Reading an antibody interface with a Dyadobacter DUF2442 protein

The target was a DUF2442 domain-containing protein from Dyadobacter, possibly a single domain of it: MIDIADDLDRMILDSGLQIRHFGFARDLDLALFILTNKRVITRSLSSFPDLKKAEDYDLDQYRISEMGIHWPELDVDISLRGLLQEEKVLTK

The starting binder was an antibody Fv: VH: QVQLKQSGAELVRPGASVKLSCKASGYTFAFVAFNWLKKRPGQGLEWIARINPYDGYLYYNENFKDKATLTAEKSSSNVYMQLSSLTSEDSAVYFCARQFWPYAYRGGGPMDVWGTGTTVTVSS VL: DIVMTQSQKFMSTSGGDRVSITCKTSQNVGNSVAWFQQKPGQSPKLLIYSASKRHTGVSDRFTGSGSGTEFIFTISYAQSEDLADYFCHQYYRNRQTFGAGTKLELK

The two are predicted to dock like this:
Amino acid sequence: MIDIADDLDRMILDSGLQIRHFGFARDLDLALFILTNKRVITRSLSSFPDLKKAEDYDLDQYRISEMGIHWPELDVDISLRGLLQEEKVLTK
Amino acid sequence: QVQLKQSGAELVRPGASVKLSCKASGYTFAFVAFNWLKKRPGQGLEWIARINPYDGYLYYNENFKDKATLTAEKSSSNVYMQLSSLTSEDSAVYFCARQFWPYAYRGGGPMDVWGTGTTVTVSS
Amino acid sequence: DIVMTQSQKFMSTSGGDRVSITCKTSQNVGNSVAWFQQKPGQSPKLLIYSASKRHTGVSDRFTGSGSGTEFIFTISYAQSEDLADYFCHQYYRNRQTFGAGTKLELK
């Protein structure tokens, strides 16, 4: 059953919302996901252990897709829909 | 109700290529992916690769990257797998399976809908 | 690769008994484990996901438990229609892996 996911998916697709950029600050344990509407989703970098343990150079080697953000060299993929679902407030 | 319809059985010669298809009926989520899997008698399922048909993003099992090529047609909800340079080791039943990914990180979703399978037989 | 080990290749039931199948993983996979039923000539059918959640339409006779590296699948009252292969699946990493399966047979 994914009726709630359908509404969120529709909102994302209708608005064209995507991740545009990723930033981080290790000293603050921050991961920043900057969206095309200029909003920022903030997470603890520690919430993504494979990102936290990676070298800064490898963290910069990400690729954006319409569905999310990907680090092929780290085998990490982060879903835009998942980030928004976990925030809940941002999808208003 | 989602169904995955796979193309029919293939009898092919060694060294040839074959292209298998999988069509999702009735639904196209942006946040689902389609997997291809290999099943040989006496062995467990092997995951080959996954594609998101909406944006074309691909993941390959390293063991299959020189064997399999996935493509998708966004407009028709078709997913394809081409198998190249066929040998007897490629004789198997191949499944496509849908996987929903509701979470941001780790532990995506299960493979909840499966196709009926396509038997590929490689013989001389 | 995360190895999914099902120690028993075969199990027998007389009908009406409780059957439990264990799946051990070589690495911690959290709760990202699913259990499938597959009958001869058919595609796999999802029964349990997230270690313990039943998929829509699945009988409450099927349950799952465990986390981390050890997972248990249980049929509370085995019936003739339950004769099938059962296998576990981890979807924690992109390189997904499956158990080799346990065949449930009539005794």
């Amino acid at each position: 059953m994914i009726d709630i996911a359908d509404d969120l998916d529709r909102m994302i697709l209708d608005s064209g919302l995507q991740i545009r950029h990723f930033g981080f600050a290790r000293d603050l344990d921050l991961a920043l996901f900057i969206l095309t509407n200029k909003r920022v989703i903030t997470r603890s970098l520690s919430s993504f252990p494979d990102l936290k343990k990676a070298e800064d150079y490898d963290l910069d080697q990400y690729r954006i897709s319409e569905m999310g953000i990907h680090w092929p060299e780290l085998d990490v993929d982060i879903s835009l829909r998942g980030l928004l679902q976990e925030e809940k407030v941002l999808t208003k | 109700q989602v169904q995955l319809k796979q193309s029919g059985a293939e009898l092919v010669r060694p060294g040839a290529s074959v292209k298998l298809s999988c069509k999702a009926s009735g639904y196209t989520f942006a946040f689902v992916a389609f997997n291809w899997l290999k099943k040989r008698p006496g062995q467990g399922l092997e995951w080959i690769a996954r594609i998101n048909p909406y944006d074309g993003y691909l993941y390959y099992n390293e063991n299959f990257k020189d064997k399999a090529t996935l493509t998708a047609e966004k407009s028709s909800s078709n997913v394809y797998m081409q198998l190249s340079s066929l040998t007897s080791e490629d004789s198997a039943v191949y499944f496509c399976a849908r996987q929903f990914w509701p979470y941001a990180y780790r532990g995506g979703g299960p493979m909840d809908v499966w196709g009926t399978g396509t038997t590929v037989t490689v013989s001389s | 690769d995360i190895v999914m080990t099902q120690s028993q290749k075969f199990m027998s039931t007389s009908g009406g008994d409780r059957v439990s199948i264990t799946c051990k993983t070589s690495q911690n996979v959290g709760n990202s484990v699913a259990w499938f039923q597959q009958k001869p000539g058919q595609s796999p059918k999802l029964l349990i996901y997230s270690a313990s959640k039943r998929h829509t339409g699945v009988s409450d006779r099927f349950t799952g438990s465990g986390s981390g590296t050890e997972f248990i699948f249980t049929i509370s009252y085995a019936q003739s229609e339950d004769l099938a292969d059962y296998f576990c699946h981890q979807y924690y990493r992109n390189r997904q892996t499956f158990g080799a399966g346990t065949k449930l047979e009539l005794k």

Numbering is sequential along each chain. Binder residues are marked VH or VL, and unmarked residues belong to the target. None of these antibodies was made or assayed, so every structure and outcome is a prediction.

The site combined greasy surfaces with many acidic side chains. In the starting model, CDR-H1 lay against helical Asp9, Ile12 and Leu13 and the loop residue Met67. CDR-H2 covered Ser65 to Met67 and reached the strand residues His70 and Asp77. CDR-H3 ran past Ser79 and the helix bearing Arg81, while CDR-L3 met Asp50, Asp75 and Asp77. Each design was built from, and compared with, the best so far, called the working design.

1. VH Y57A + P102L underperformed the starting design in silico. VH Tyr57 had rested against His70, and the backbone of VH Pro102 had hydrogen-bonded to Arg81. The variant could not be placed reliably on the target. Losing a ring and freeing a proline-constrained loop could each have contributed.

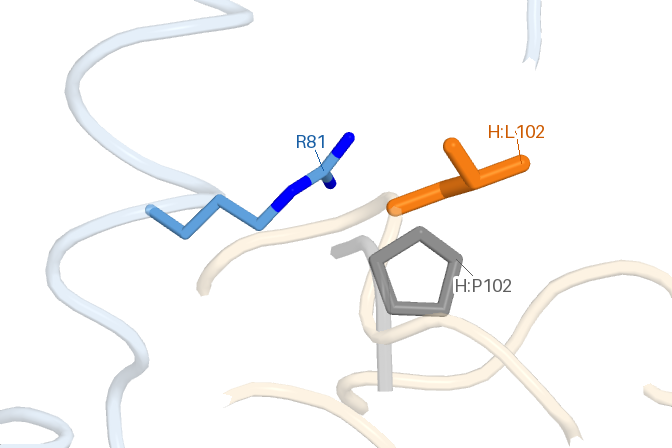
VH P102L beside Arg81, with the old side chain in gray, the new one in orange and target residues in blue. Here and below, any dashes link polar atoms that lie close in one sampled model; the text follows the consensus of the predictions, so the two can differ.

2. VH D55W + Y59H made little difference in silico. In CDR-H2, VH Trp55 gave up the aspartate's hydrogen bonds to Ser65 and the Met67 backbone, but covered Leu13, Glu66 and Met67 and bonded to Glu66. VH His59 lost the tyrosine's bonds to His70 and Asp77. The pose shifted, apparently trading one set of contacts for a comparable one.

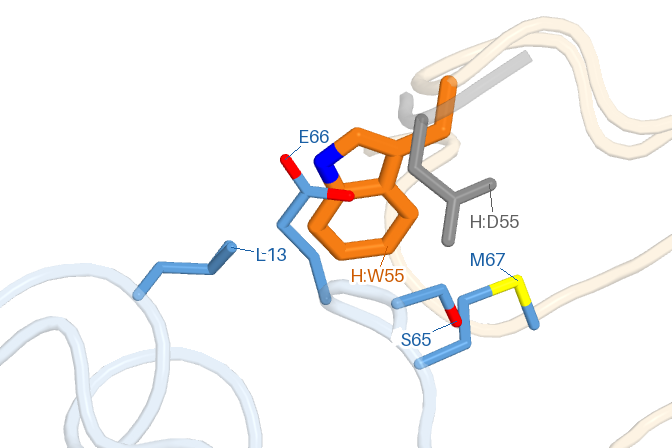
VH D55W with Leu13, Ser65, Glu66 and Met67.

3. With VH F29N + A30W, performance in silico was about unchanged. VH Phe29 had leaned on Asp6, whereas asparagine hydrogen-bonded to Asp9 and the Ile4 backbone. VH Trp30 kept the alanine's Leu13 contact and added Asp9. These extra CDR-H1 contacts brought no net gain, so the starting design stayed in place.

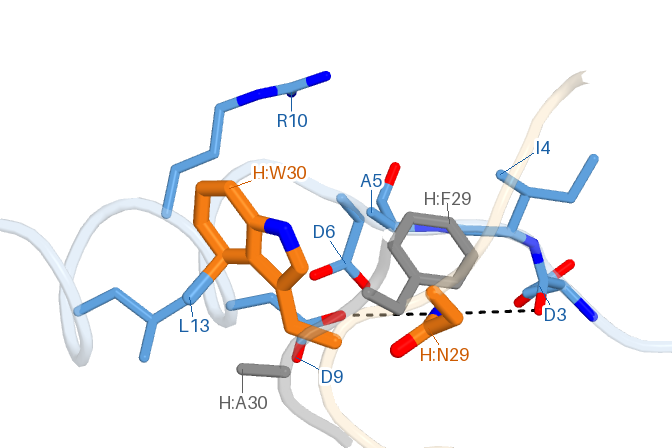
VH F29N + A30W near Ile4, Asp6, Asp9 and Leu13.

4. VH F29S + A33F outperformed the starting design in silico and became the working design. VH Ser29 replaced the ring contact at Asp6 with a hydrogen bond to Asp9, a natural pairing of hydroxyl and carboxylate. Neither residue at VH 33 touched the target consistently. Elsewhere, VH Arg50 gained a salt bridge to Asp77 and the VH Trp101 backbone bonded to Ser79, although a few CDR-H2 contacts disappeared. The benefit could not be assigned to either substitution alone.

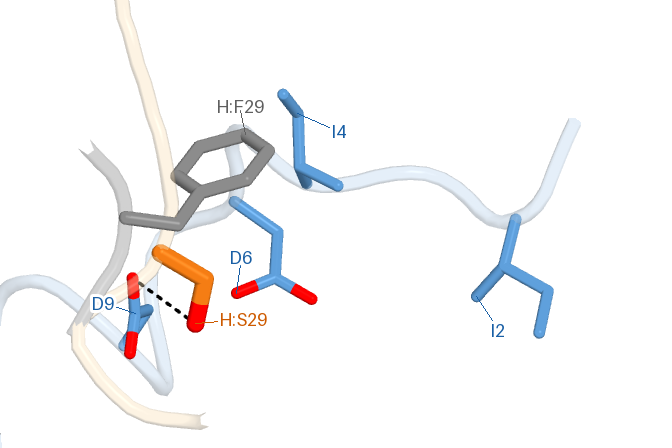
VH F29S with Ile2, Ile4, Asp6 and Asp9.

5. VH S29G + D55S + G107A + VL R93Y ran level with the working design in silico. The hydrogen bonds from VH 29 to Asp9 and from VH 55 to the Ser65 loop vanished, as did the VL Arg93 salt bridge to Asp75. VH 107 remained out of contact. New packing by VH Val32 against Ile4, and by VH Phe33 and VH Asn52 against Met67, may have compensated.

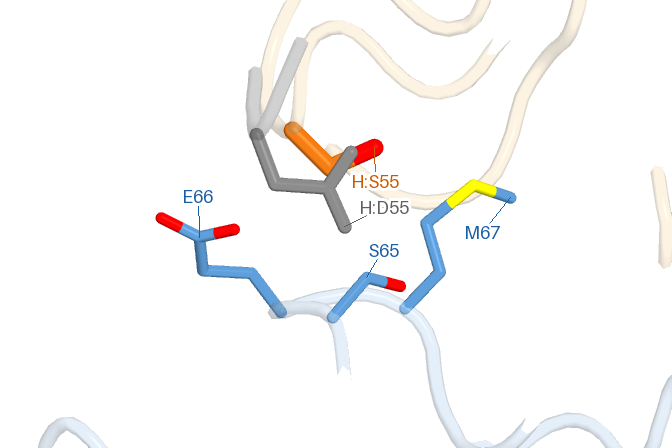
VH D55S beside Ser65, Glu66 and Met67.

6. VH F100L, in CDR-H3, outperformed the working design in silico and was carried forward. Phenylalanine had touched Ile2 and Asp3, while leucine touched only Ile2. The smaller aliphatic side chain may have suited the isoleucine without crowding the aspartate, though the contacts alone did not explain the gain.

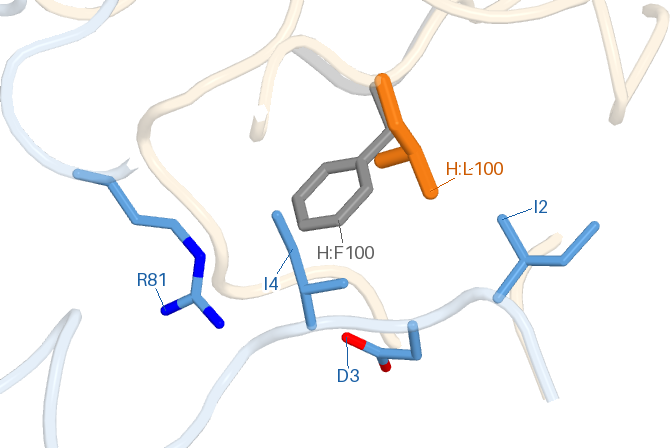
VH F100L with Ile2, Asp3, Ile4 and Arg81.

7. VH Y59F left performance in silico essentially where it was and was not kept. By this stage VH Tyr59 had lost its initial hydrogen bonds and only grazed Pro72, as did phenylalanine. The hydroxyl evidently had little left to do.

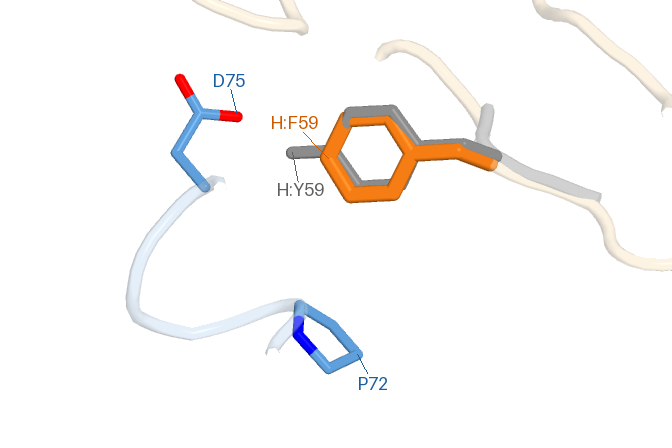
VH Y59F near Pro72 and Asp75.

8. VH Y54W + L100F + D112T + VL N94S underperformed in silico. VH 54 stayed peripheral, VH Thr112 bonded to Asp3, and VL Ser94 kept the asparagine's hydrogen bonds to Asp75 and Asp77 but lost its packing against Asp75. VH Phe100 reached Asp3 and Arg81 as well as Ile2. Since it reversed the gain of design 6, it was a plausible contributor.

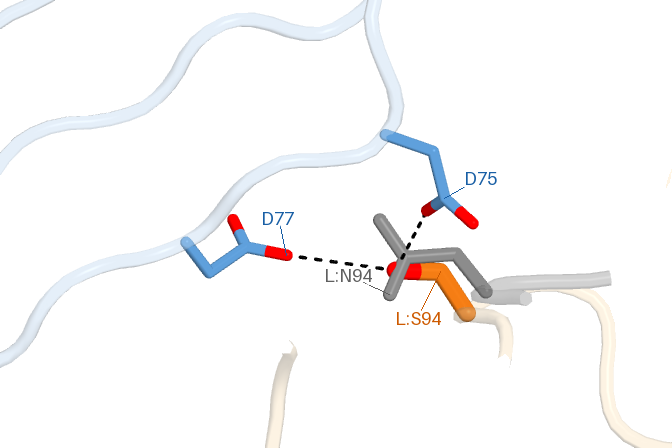
VL N94S with Asp75 and Asp77.

9. VH D55T + L100W + P102Q + VL N94Q underperformed by a wide margin in silico. VH Thr55 lost the bonds to Ser65 and the Met67 backbone, and VH Trp100 left Ile2. VH Gln102, like the proline, made only glancing contacts. The longer VL Gln94 held Asp77 but released Asp75. With several parts of the interface disturbed, no single cause stood out.

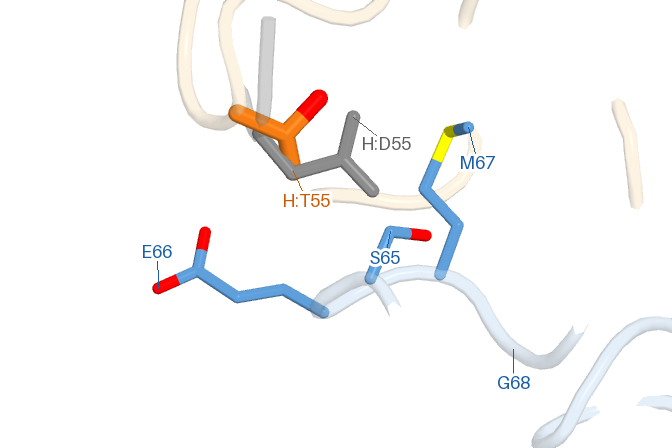
VH D55T beside Ser65, Glu66, Met67 and Gly68.

10. VH R98W + W101S + Y105W + VL R93H also underperformed severely in silico, and yielded no trustworthy pose. VH Trp101 had spanned Met67, Gly68, His70 and Asp77 to Ser79, hydrogen-bonding to the Asp77 backbone. Serine could hardly fill that space, making it the likeliest cause, though it was never tried alone. VL Arg93 had also formed a salt bridge with Asp50, whereas VH Arg98 and VH Tyr105 had made little or no contact.

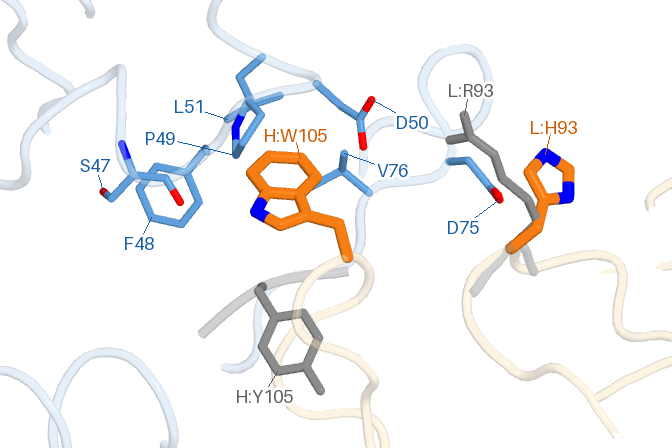
VH Y105W + VL R93H laid onto the earlier design's pose, near Phe48, Pro49, Asp50, Asp75 and Val76.

11. VH A104Y matched the working design in silico without displacing it. The CDR-H3 alanine had sat against Gly82, Leu83 and Glu86. Tyrosine instead reached Phe48, Pro49, Val76 and Ile78 and bonded to Asp50. Meanwhile the backbones of VH Trp101 and VH Tyr103 each lost a bond to Ser79, which may have cancelled the benefit of the new hydrophobic patch.

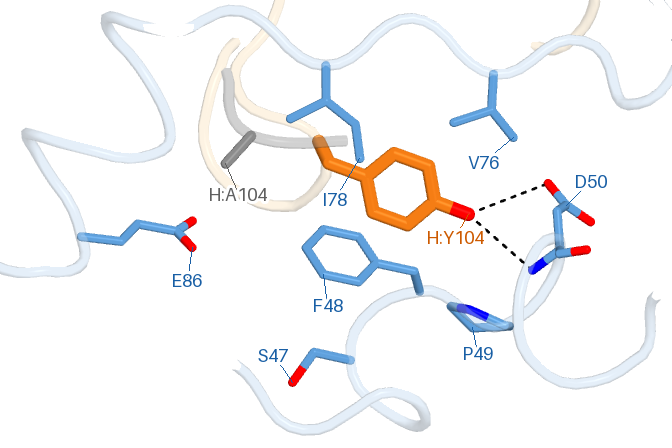
VH A104Y with Phe48, Pro49, Asp50, Val76, Ile78 and Glu86.

12. For VH A30V + D55T + Y59W + G107E, the result in silico was marked underperformance. VH Val30 exchanged Met67 for Glu66, and VH Thr55 again lacked the aspartate's hydrogen bonds. VH Trp59 gained packing and a bond to Asp77. VH Glu107 found no partner and brought negative charge toward an acidic surface, another possible cost.

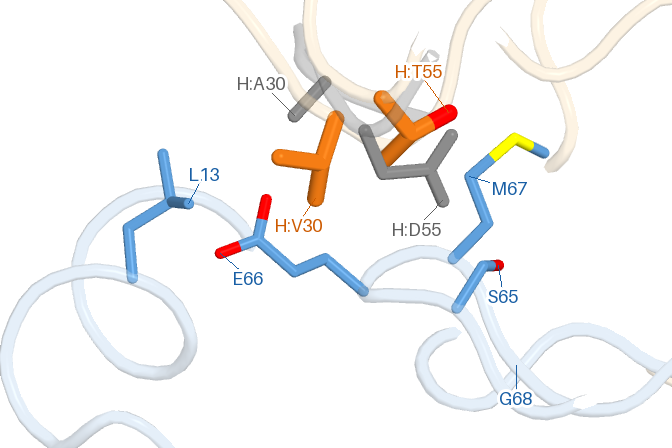
VH D55T + A30V near Leu13, Ser65, Glu66 and Met67.

13. VH S29F + F31L underperformed heavily in silico. VH Phe29 gave up the Asp9 bond and merely brushed Leu13. VH Phe31 had bridged Asp9, Ile12, Met67, Leu80 and Arg81, and leucine gained Leu13 but lost the last two. The VH Asp55 bonds and the VH Arg50 salt bridge also broke, suggesting that CDR-H1 helped seat its neighbouring loop.

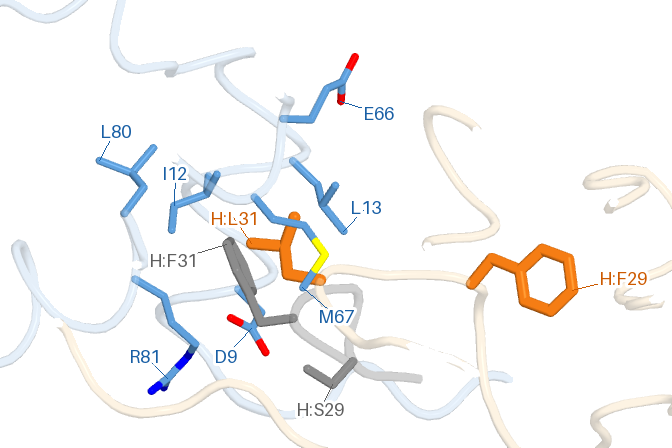
VH F31L + S29F with Asp9, Ile12, Leu13, Met67, Leu80 and Arg81.

14. On its own, VH F31N underperformed in silico. Asparagine hydrogen-bonded to Asp9 and still touched Arg81, but abandoned Ile12, Met67 and Leu80. A polar bond seemed poor payment for leaving that hydrophobic pocket unfilled.

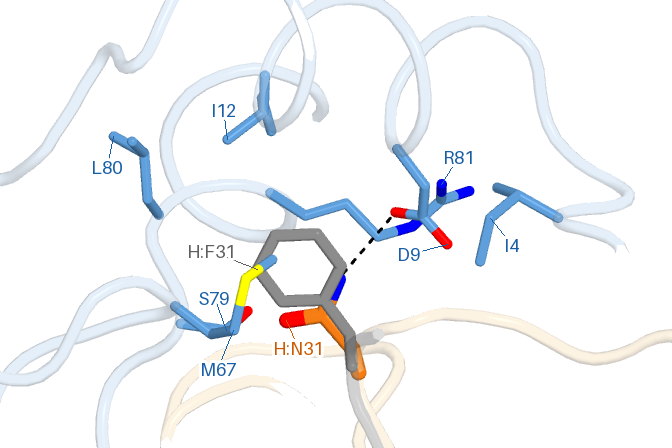
VH F31N among Asp9, Ile12, Met67, Leu80 and Arg81.

15. The pair VH Y103F + D112T underperformed in silico. VH Tyr103 had bonded to Ser79 through its backbone, whereas phenylalanine only skimmed Ser79 and Gly82. VH 112 lost a faint Ile2 contact. The missing bonds had not involved the tyrosine hydroxyl, so a shift of CDR-H3, caused by either substitution, was a reasonable explanation.

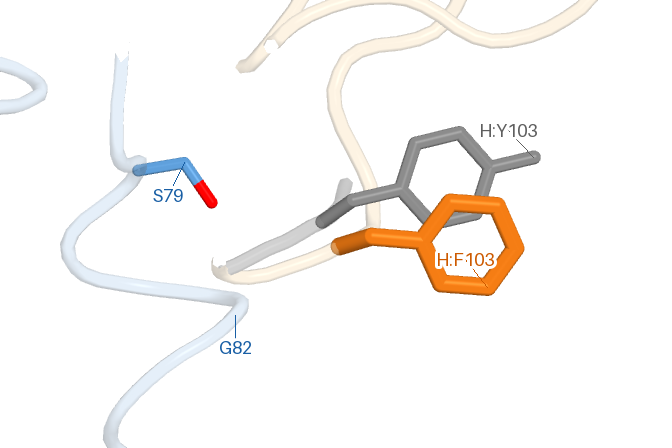
VH Y103F beside Ser79 and Gly82.

16. VH D55P alone underperformed drastically in silico. The aspartate's packing and hydrogen bonds along Ser65 to Met67 shrank to a slight touch on Glu66, and the VH Arg50 salt bridge to Asp77 was lost. Designs with serine or tryptophan here had held level, albeit alongside other substitutions, so proline probably also distorted CDR-H2.

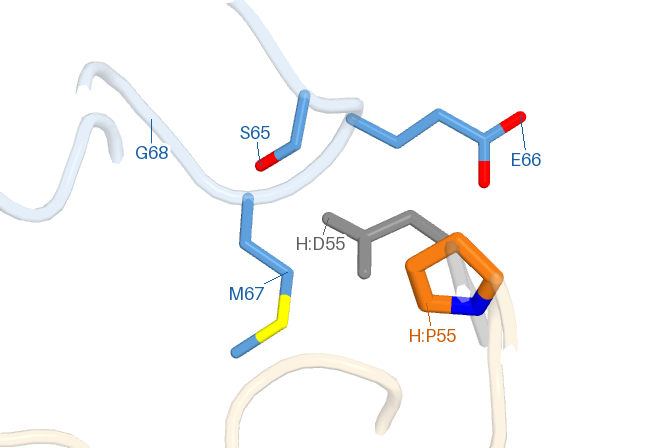
VH D55P with Ser65, Glu66, Met67 and Gly68.

17. VH A30P + Y59F + M111L + VL H55V outperformed the working design in silico and replaced it. VH Pro30 kept the alanine's contacts with Leu13 and Met67 and added Asp9, perhaps stiffening CDR-H1 too. VH Phe59, neutral alone in design 7, stayed peripheral. VH 111 and VL 55 had no lasting target contact before or after, so any effect of theirs was presumably indirect. The credit belonged to the group.

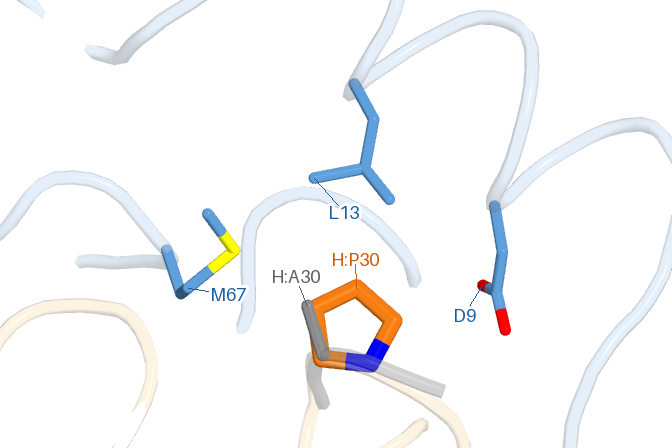
VH A30P against Asp9, Leu13 and Met67.

18. VH F31N, repeated in this new background, underperformed in silico. Asparagine again bonded to Asp9 and touched Arg81, losing Ile12, Met67, Ser79 and Leu80. VH Ser29 also lost its own bond to Asp9. The repeat strengthened the inference that this pocket suited an aromatic ring.

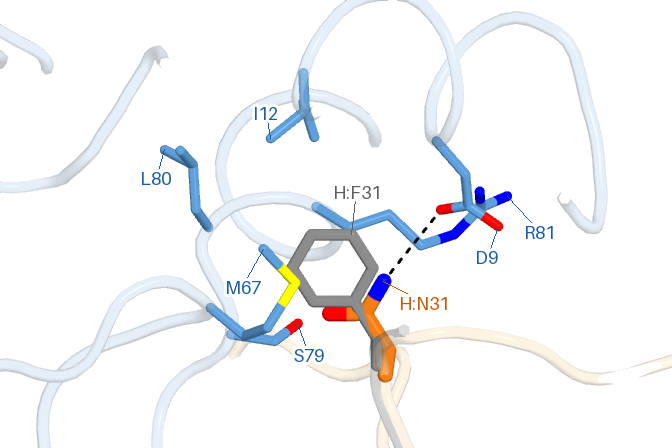
VH F31N with Asp9, Ile12, Met67, Ser79, Leu80 and Arg81.

Design 17 was the best overall. It carried VH F29S + A30P + A33F + Y59F + F100L + M111L + VL H55V, far outperformed the start in silico, and had a confidently modelled interface.

Its sequence was: VH: QVQLKQSGAELVRPGASVKLSCKASGYTSPFVFFNWLKKRPGQGLEWIARINPYDGYLFYNENFKDKATLTAEKSSSNVYMQLSSLTSEDSAVYFCARQLWPYAYRGGGPLDVWGTGTTVTVSS VL: DIVMTQSQKFMSTSGGDRVSITCKTSQNVGNSVAWFQQKPGQSPKLLIYSASKRVTGVSDRFTGSGSGTEFIFTISYAQSEDLADYFCHQYYRNRQTFGAGTKLELK

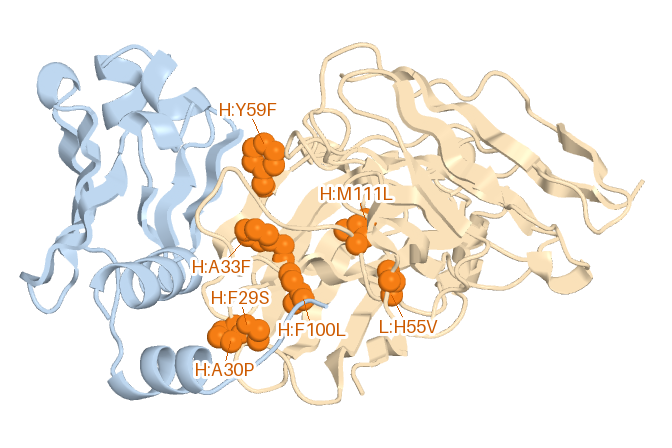
The final complex, with the target in pale blue, the binder in pale orange and side chains that differ from the start as orange spheres.

For this target, the predictions favored two aromatic anchors: VH Phe31 in the pocket of Ile12, Met67 and Leu80, and VH Trp101 across Met67, His70 and the Asp77 to Ser79 strand. They also favored keeping the CDR-H3 backbone bonded to Ser79, and leucine over phenylalanine at VH 100. The best model had compact side chains against the Asp9 helix, VH Ser29 and VH Pro30, though neither was tried alone.

Around that core, VH Asp55 hydrogen-bonded to Ser65 and the adjoining loop, and VL Asn94 to Asp75 and Asp77. Basic side chains met the target's acids, pairing VH Arg50 with Asp77, VH Lys74 with Glu66, VH Arg106 with Asp50 and VL Arg93 with Asp75. The predictions argued against asparagine at VH 31 and proline at VH 55 and, less directly, against shrinking VH Trp101 or placing threonine at VH 55. Extra bulk that merely added contacts brought no predicted advantage.